Q: The target is a DUF2917 family protein from Betaproteobacteria: MSTCREMTLRDGEILSLSHARGREITVLAGRLWITEEASNDDVWLEAGQHANLSGDGLAVIESVGASCVEIH

The starting binder is a nanobody: QVQLVESGGGLAQAGGSLRLSCAASGRISSTYLMAWFRQPPGKEREFVAAGSLSGDRTYYADSVKGRFTISRDNAKNTVYLQMNSLKPEDTAVYYCAAAEFAIVSRPEYYDYWGQGTQVTVSS

Co-folded model of the target and the binder:
Amino acid sequence: MSTCREMTLRDGEILSLSHARGREITVLAGRLWITEEASNDDVWLEAGQHANLSGDGLAVIESVGASCVEIH
Amino acid sequence: QVQLVESGGGLAQAGGSLRLSCAASGRISSTYLMAWFRQPPGKEREFVAAGSLSGDRTYYADSVKGRFTISRDNAKNTVYLQMNSLKPEDTAVYYCAAAEFAIVSRPEYYDYWGQGTQVTVSS
């Protein structure tokens, strides 16, 4: 965490993205729970994993524990 | 460019209610995250509540859960904060903010800010 240069989330912090389609979320450290508006599917990401976002609404990314996140 | 204008602040008694409005204009999408922050006297700006104009997800600081409700009117691009059971600790300048990309509770991620509206709650 101390070497994270992208985006550091504390436990329970929420990252919100409008216009999420085409974005990629990569977890460099920690764990994320991702949901998109108008979707019933939840996505859990752990360190080293990524997900591509596909919705036109708001994407909500919750940190479980401290995490380091890259968004492309 | 987005412009935000708050209204509805004023003086209230403890236990009372106020309703704040934030009217948004310019090139704003209904998927923007809209948030309320407040700055109590002598303290840093702190998160109060957030939601999108189009979405049904809302977020609240623990200190206001159950007392404050964020709502919206998409036809007017307006977000509201209904403040019930007011306490003297709620005294602050309340700011409306908007972002396409934000850590919800952190003010430095919000691109657009209103001028603020004073809320004063007396005992």

A: The structures and effects on binding discussed here are a prediction model's estimates, presumably reasonable but not measured.

Q: Numbering sequentially along each chain, the first candidate changes A to N at binder position 102, in CDR3. The alanine's backbone hydrogen-bonds to that of target S16. What happens?

A: It is predicted to bind more weakly. N102 keeps the backbone bond and adds a hydrogen bond to S16. A polar group must shed water to enter an interface, and the new bond may not repay that cost.

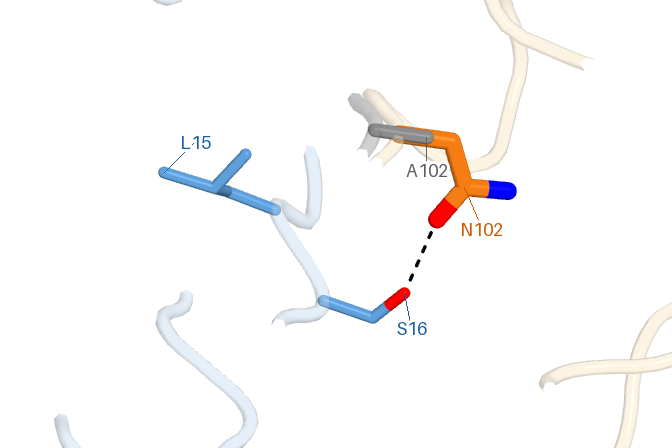
A to N at binder position 102, with the old side chain gray, the new one orange, and target L15 and S16 blue. The close-ups each come from a single predicted structure, whose polar contacts are dashed; a bond that most other predictions lack is treated as absent in the text.

Q: What about T to V at position 31 in CDR1, with S to K at 52 and D to S at 56 in CDR2? T31 rests against target G57, S52 grazes target E37 and L58, and binder D56 grazes E37.

A: The calculation strongly disfavors this candidate. It yields no reliable placement on the target, so there are no new contacts to interpret, and no single substitution can be blamed.

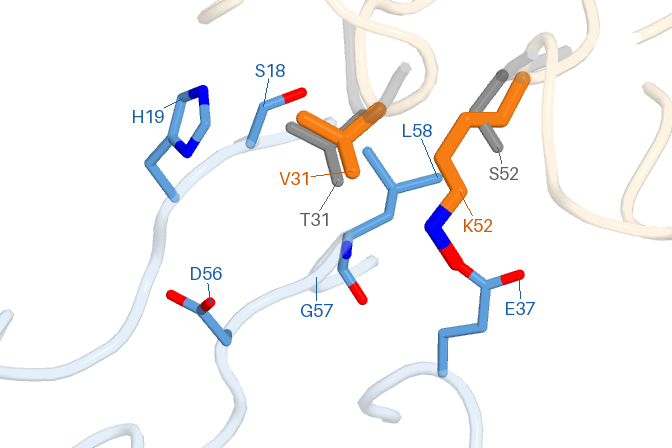
T to V at binder position 31 and S to K at 52, near target S18, E37, G57 and L58.

Q: And M to I at position 34, a CDR1 residue with no consistent target contact?

A: This is predicted to strengthen binding, and the candidate becomes the parent, the design on which further substitutions are made. I34 has no lasting contact either, but binder S54 gains a hydrogen bond to target E37. The effect is presumably indirect, perhaps through the packing that supports the loops.

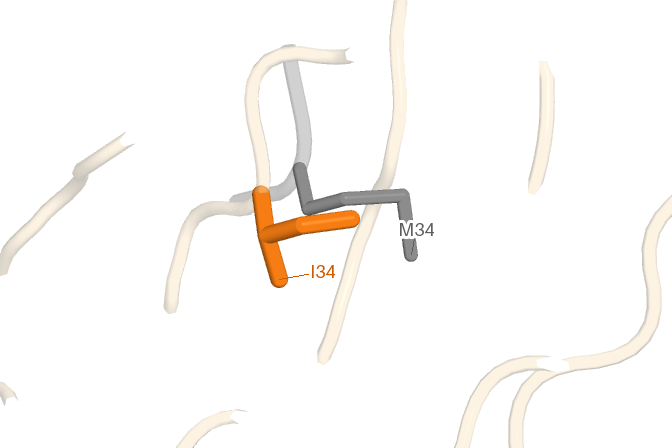
M to I at binder position 34, with no target residue near enough to draw.

Q: G55 in CDR2 just brushes target E37. How does G to S at position 55 fare?

A: It underperforms in silico. S55 only skims target E37 and L58. Binder L33 gains packing against target S16, but binder T31, S54 and E100 lose contacts with target G57, E37 and H19, respectively. Glycine may allow a loop shape that serine adopts less easily.

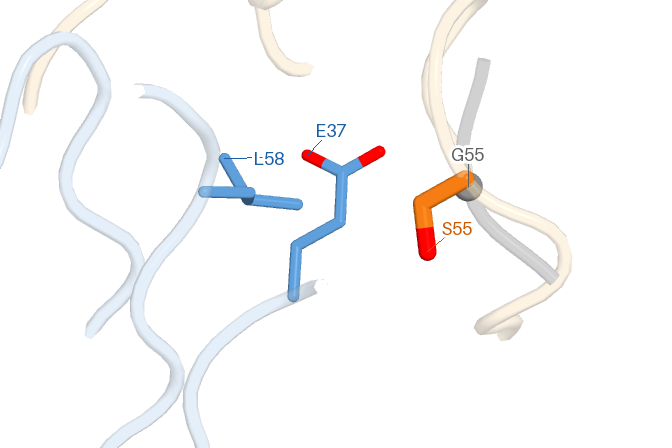
G to S at binder position 55, beside target E37 and L58.

Q: F101 in CDR3 nestles among target M7, L15, L17 and I71. What does F to Y at position 101 do?

A: Weaker binding is predicted. Y101 retains M7 and L17 but loses L15 and I71. Tyrosine differs only by a hydroxyl, which this hydrophobic patch probably accommodates poorly.

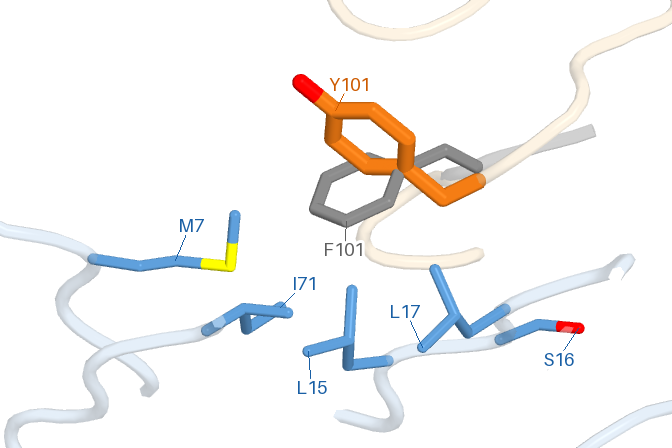
F to Y at binder position 101, among target M7, L15, L17 and I71.

Q: Back at the alanine paired with target S16, what about A to S at position 102?

A: The calculation disfavors it. The backbone bond survives, while binder R57 loses its packing against target T35. Both polar replacements fall short, suggesting that a small nonpolar side chain suits this spot.

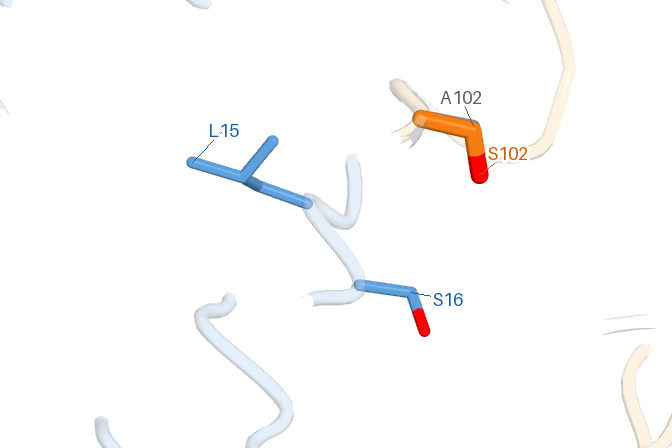
A to S at binder position 102, beside target L15 and S16.

Q: In the parent, L33 in CDR1 makes only light contact with target S16. What follows from L to Y at position 33?

A: The candidate is predicted to bind more weakly, although Y33 packs against target S16 and L58. The contacts do not explain this result.

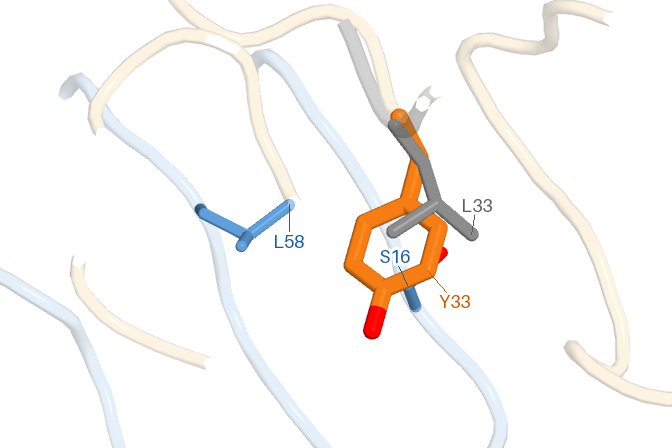
L to Y at binder position 33, near target S16 and L58.

Q: Y59 in CDR2 lies against target I14 and V60. How about Y to W at position 59?

A: Predicted binding is about the same, so the parent stays. W59 covers the same two residues, suggesting that either aromatic ring suits this nonpolar surface. Elsewhere, binder S54 loses its bond to target E37, and binder R57 its packing against target T35.

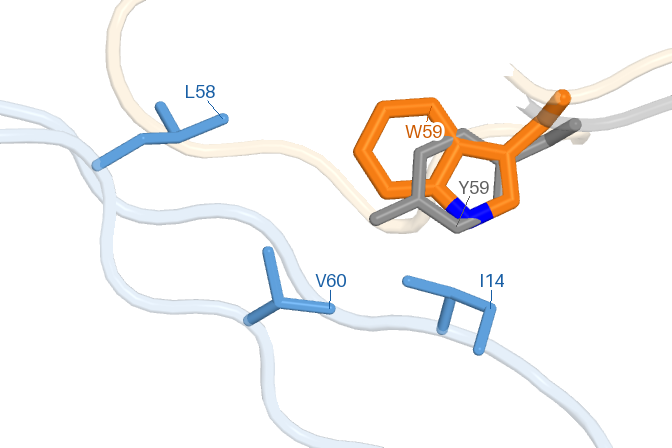
Y to W at binder position 59, with target I14, L58 and V60.

Q: And Y to R at position 59, replacing that same ring over I14 and V60?

A: That is predicted to weaken binding greatly. R59 keeps I14 and forms a salt bridge with target E62, and binder L33 gains packing against target S16, but position 59 no longer packs against V60. The charge pair apparently cannot replace a broad ring covering hydrophobic side chains.

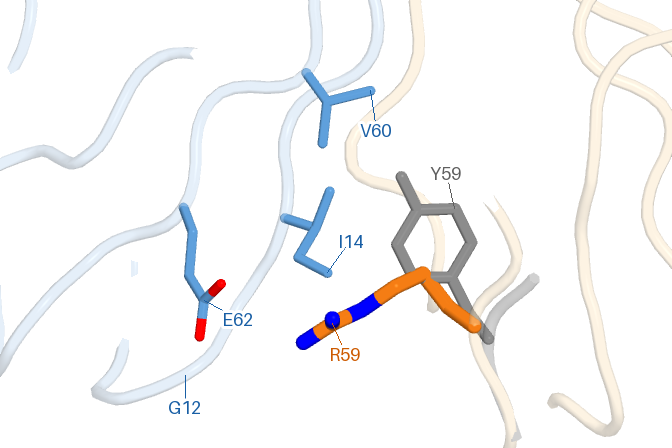
Y to R at binder position 59, with target I14, V60 and E62.

Q: Binder T31 sits against target S18 and G57, and its backbone hydrogen-bonds to S18. What does T to S at position 31 change?

A: The calculation shows no clear preference, and threonine stays. S31 keeps the hydrogen bond and loses the packing, so the threonine methyl seems to contribute little here.

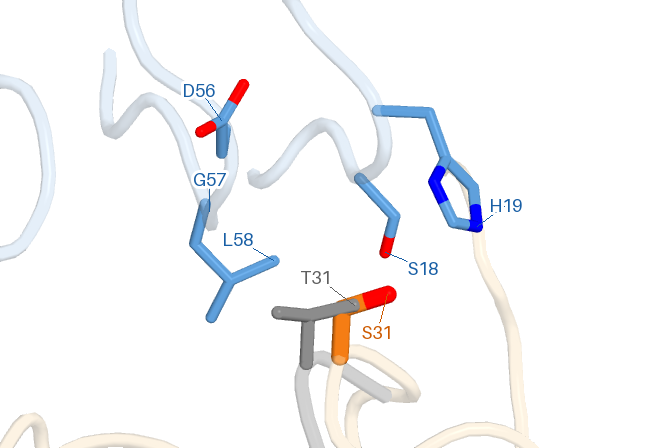
T to S at binder position 31, near target S18, H19 and G57.

Q: Consider S to R at position 52, L to W at 53 and V to I at 104. S52 grazes target L58, and L53 has no regular contact. V104, in CDR3, packs against target I14 and pairs with its backbone.

A: This candidate is roughly level with the parent in silico and is not kept. R52 hydrogen-bonds to target S16 and S18 and packs against L58, W53 finds no steady partner, and I104 adds S16 to the valine's contacts. Binder T31 and R57 lose their packing against target G57 and V60, respectively, so gains and losses may cancel.

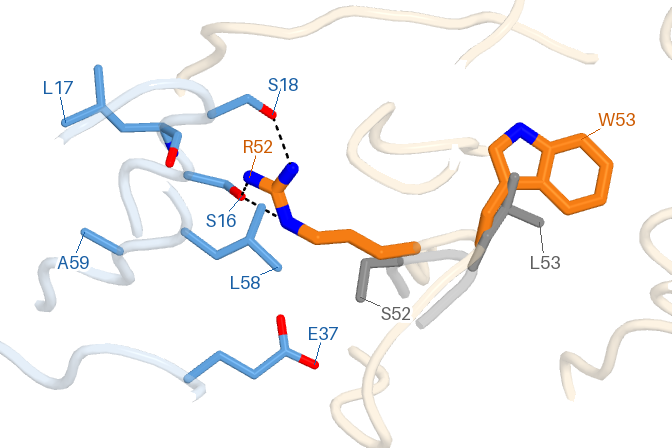
S to R at binder position 52 and L to W at 53, near target S16, S18 and L58.

Q: I103 in CDR3 fits against target M7, L9 and E13. What about I to F at position 103?

A: Much weaker binding is predicted, and no dependable bound arrangement emerges. The rigid ring may be too bulky for this site, disturbing the backbone pairing on either side.

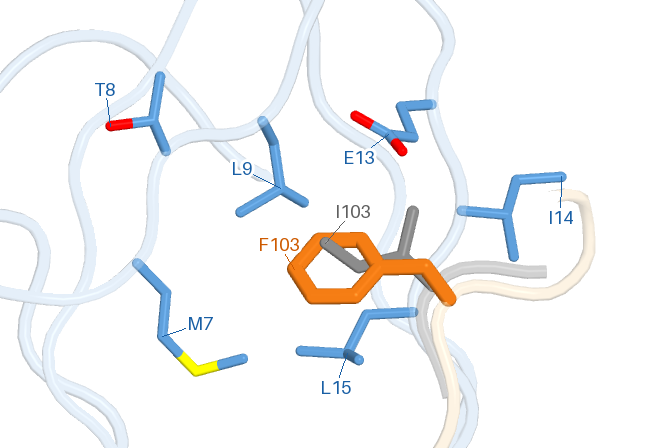
I to F at binder position 103, near target M7, L9 and E13.

Q: Its neighbor V104 meets target I14 through both packing and a backbone bond. How does V to Y at position 104 do?

A: It underperforms badly in silico, leaving the binder's placement uncertain. Isoleucine was tolerated here in combination, so the position may favor compact, beta-branched side chains, which suit an extended backbone.

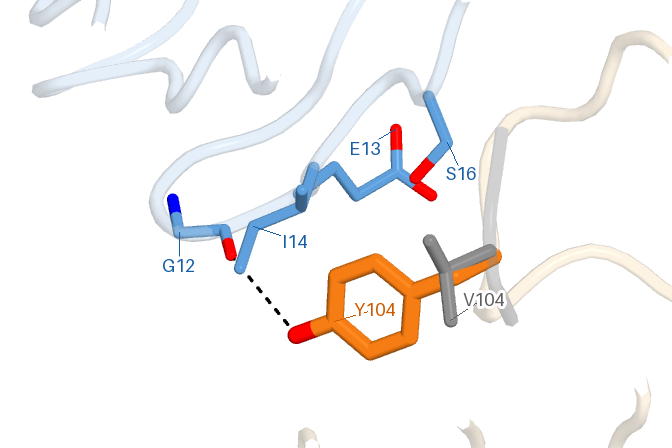
V to Y at binder position 104, near target E13, I14 and S16.

Q: Another candidate combines T to I at position 31, A to S at 102 and I to P at 103. T31 contacts target S18 and G57, A102 pairs with target S16, and I103 touches target M7, L9 and E13. What is the result?

A: It is disfavored by the calculation. I31 only brushes S18, S102 adds a bond to S16, and P103 trades E13 for target L15. Binder S30 and Y32 gain contacts with target H19 and S18, respectively, while binder E100 loses hydrogen bonds to both and R57 loses packing against target T35. The serine was unfavorable alone and may contribute, but the other effects cannot be separated.

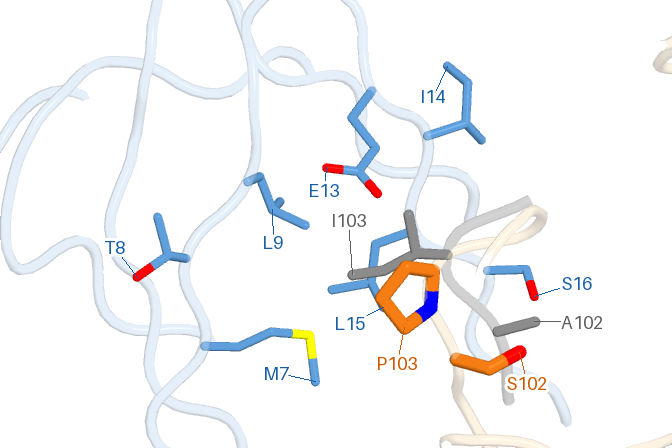
I to P at binder position 103 and A to S at 102, near target M7, L9, L15 and S16.

Q: Y32 in CDR1 just reaches target S18. What about Y to F at position 32?

A: Predicted binding hardly moves, and the parent is retained. F32 touches S18 just as lightly, and binder R57 loses packing against target T35. The hydroxyl appears dispensable.

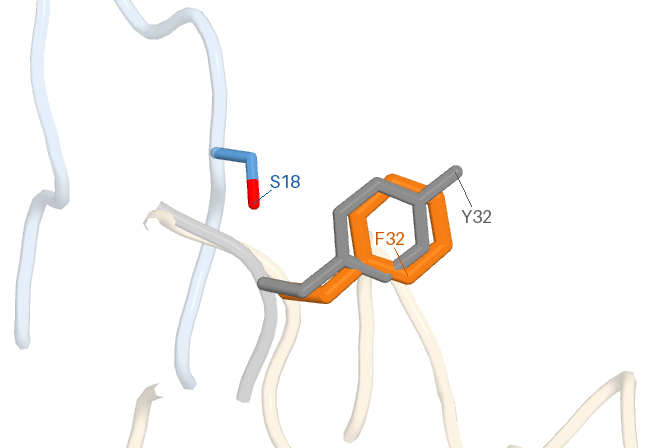
Y to F at binder position 32, beside target S18.

Q: R106 in CDR3 forms a salt bridge with target E13 and hydrogen-bonds to the backbone of target T8, but sits near the target's positively charged R10. What does R to N at position 106 do?

A: It is predicted to bind far more weakly. N106 makes no lasting contact, and binder I103 loses its packing against target M7. Arginine's reach and charge probably outweigh any repulsion from R10, and the short, neutral asparagine offers neither.

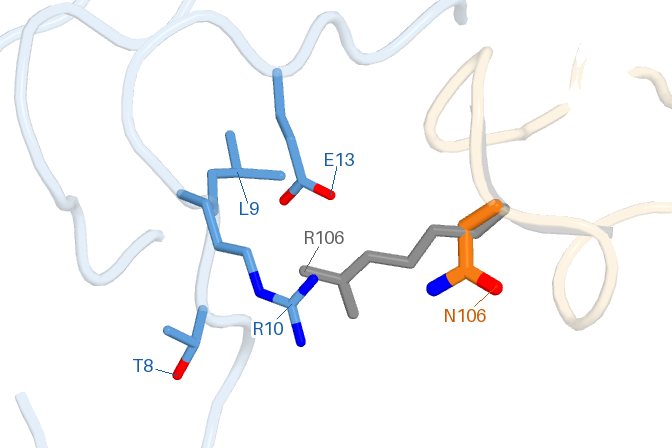
R to N at binder position 106, near target T8, R10 and E13.

Q: How about S to D at position 29 in CDR1, Y to W at 32 and D to S at 56? The old residues lightly touch target H19, S18 and E37, respectively.

A: The candidate outperforms the parent in silico and replaces it. D29 hydrogen-bonds to H19, W32 still only grazes S18, and S56 hydrogen-bonds to and packs against E37. Binder R57 loses packing against target T35, and binder E100 its bond to H19.

Replacing a negative charge near E37 with a hydroxyl plausibly helps, as may the new partner for H19. No substitution can be credited alone, however, and S56 also appeared in an earlier, strongly disfavored combination.

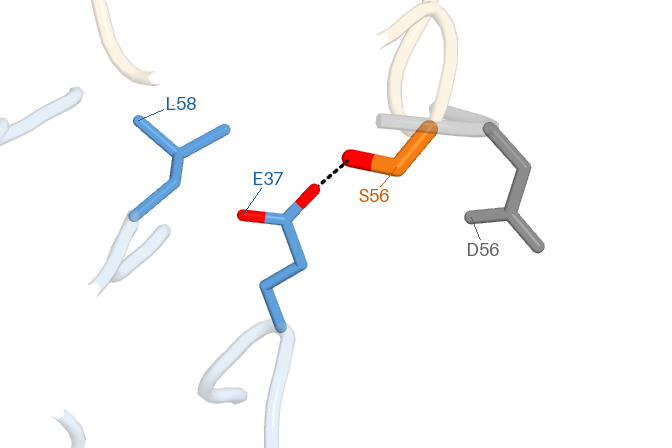
D to S at binder position 56, beside target E37 and L58.

Q: Y109 in CDR3 has a glancing contact with target M7. What comes of Y to W at position 109?

A: Binding is predicted to be essentially unchanged, so tyrosine stays. W109 packs against M7, but binder E100 loses packing against target S18, possibly offsetting the gain.

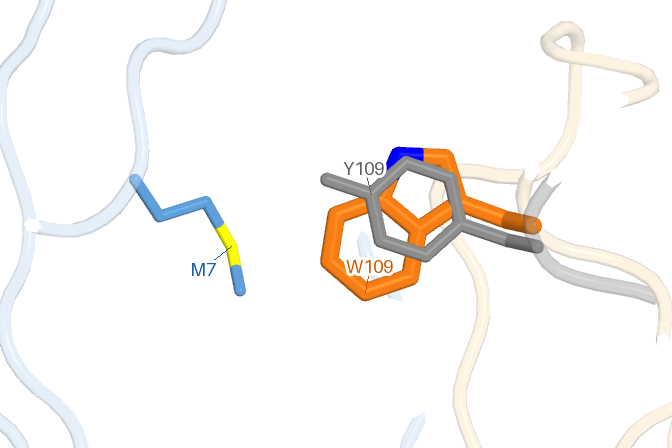
Y to W at binder position 109, beside target M7.

Q: And S to T at position 52, where the binder's serine skims target L58?

A: This candidate is predicted to bind much more tightly and becomes the parent. T52 packs against L58. Binder R57 gains a salt bridge with target E37 while losing its hydrogen bond to target T35, and binder S54 loses its bond to E37. Binder F101 also reaches target R23. The added methyl probably fills a small gap beside the leucine, and the rearranged contacts may contribute too.

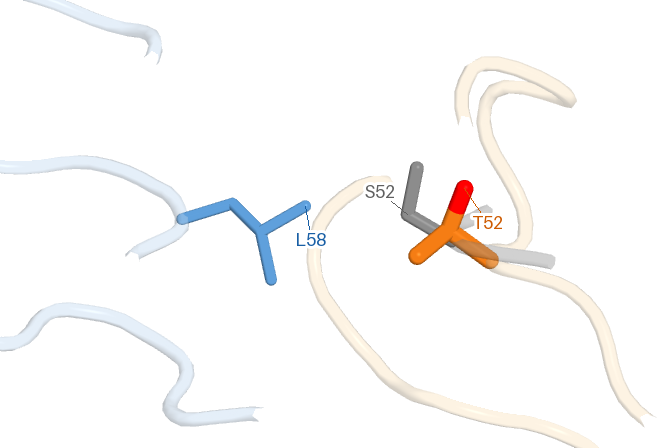
S to T at binder position 52, beside target L58.

Q: Which design comes out best overall?

A: That one, which the calculation strongly favors over the start. It carries S to D at position 29, Y to W at 32, M to I at 34, S to T at 52 and D to S at 56, and its interface is predicted with confidence.

Its sequence is: QVQLVESGGGLAQAGGSLRLSCAASGRIDSTWLIAWFRQPPGKEREFVAAGTLSGSRTYYADSVKGRFTISRDNAKNTVYLQMNSLKPEDTAVYYCAAAEFAIVSRPEYYDYWGQGTQVTVSS

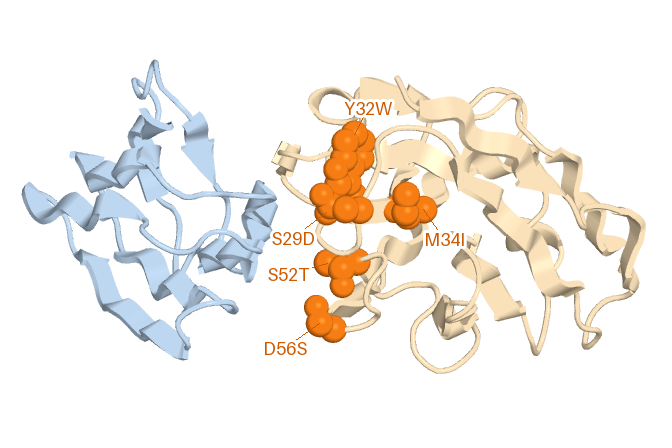
The final complex, with the target pale blue, the binder pale orange and the side chains that differ from the start as orange spheres.

Q: What does this target want from a binder?

A: The predictions favor a CDR3 that lies along a target strand, with binder E100, A102 and V104 pairing backbone to backbone with target S18, S16 and I14. They favor phenylalanine at 101 for the hydrophobic patch, a small nonpolar residue at 102, and branched aliphatic residues at 103 and 104. A long, positive arginine at 106 reaches target E13 and T8.

In CDR2, they favor an aromatic ring at 59 over target I14, threonine at 52 against target L58, and glycine at 55. Isoleucine at 34 seems to help indirectly, while binder D29, W32 and S56 are supported only as a group.

The predictions argue against added polar groups at binder positions 101 and 102, aromatic bulk at 33, 103 and 104, arginine at 59 and a short neutral residue at 106. Extra contacts alone are a poor guide, since several disfavored candidates gain them.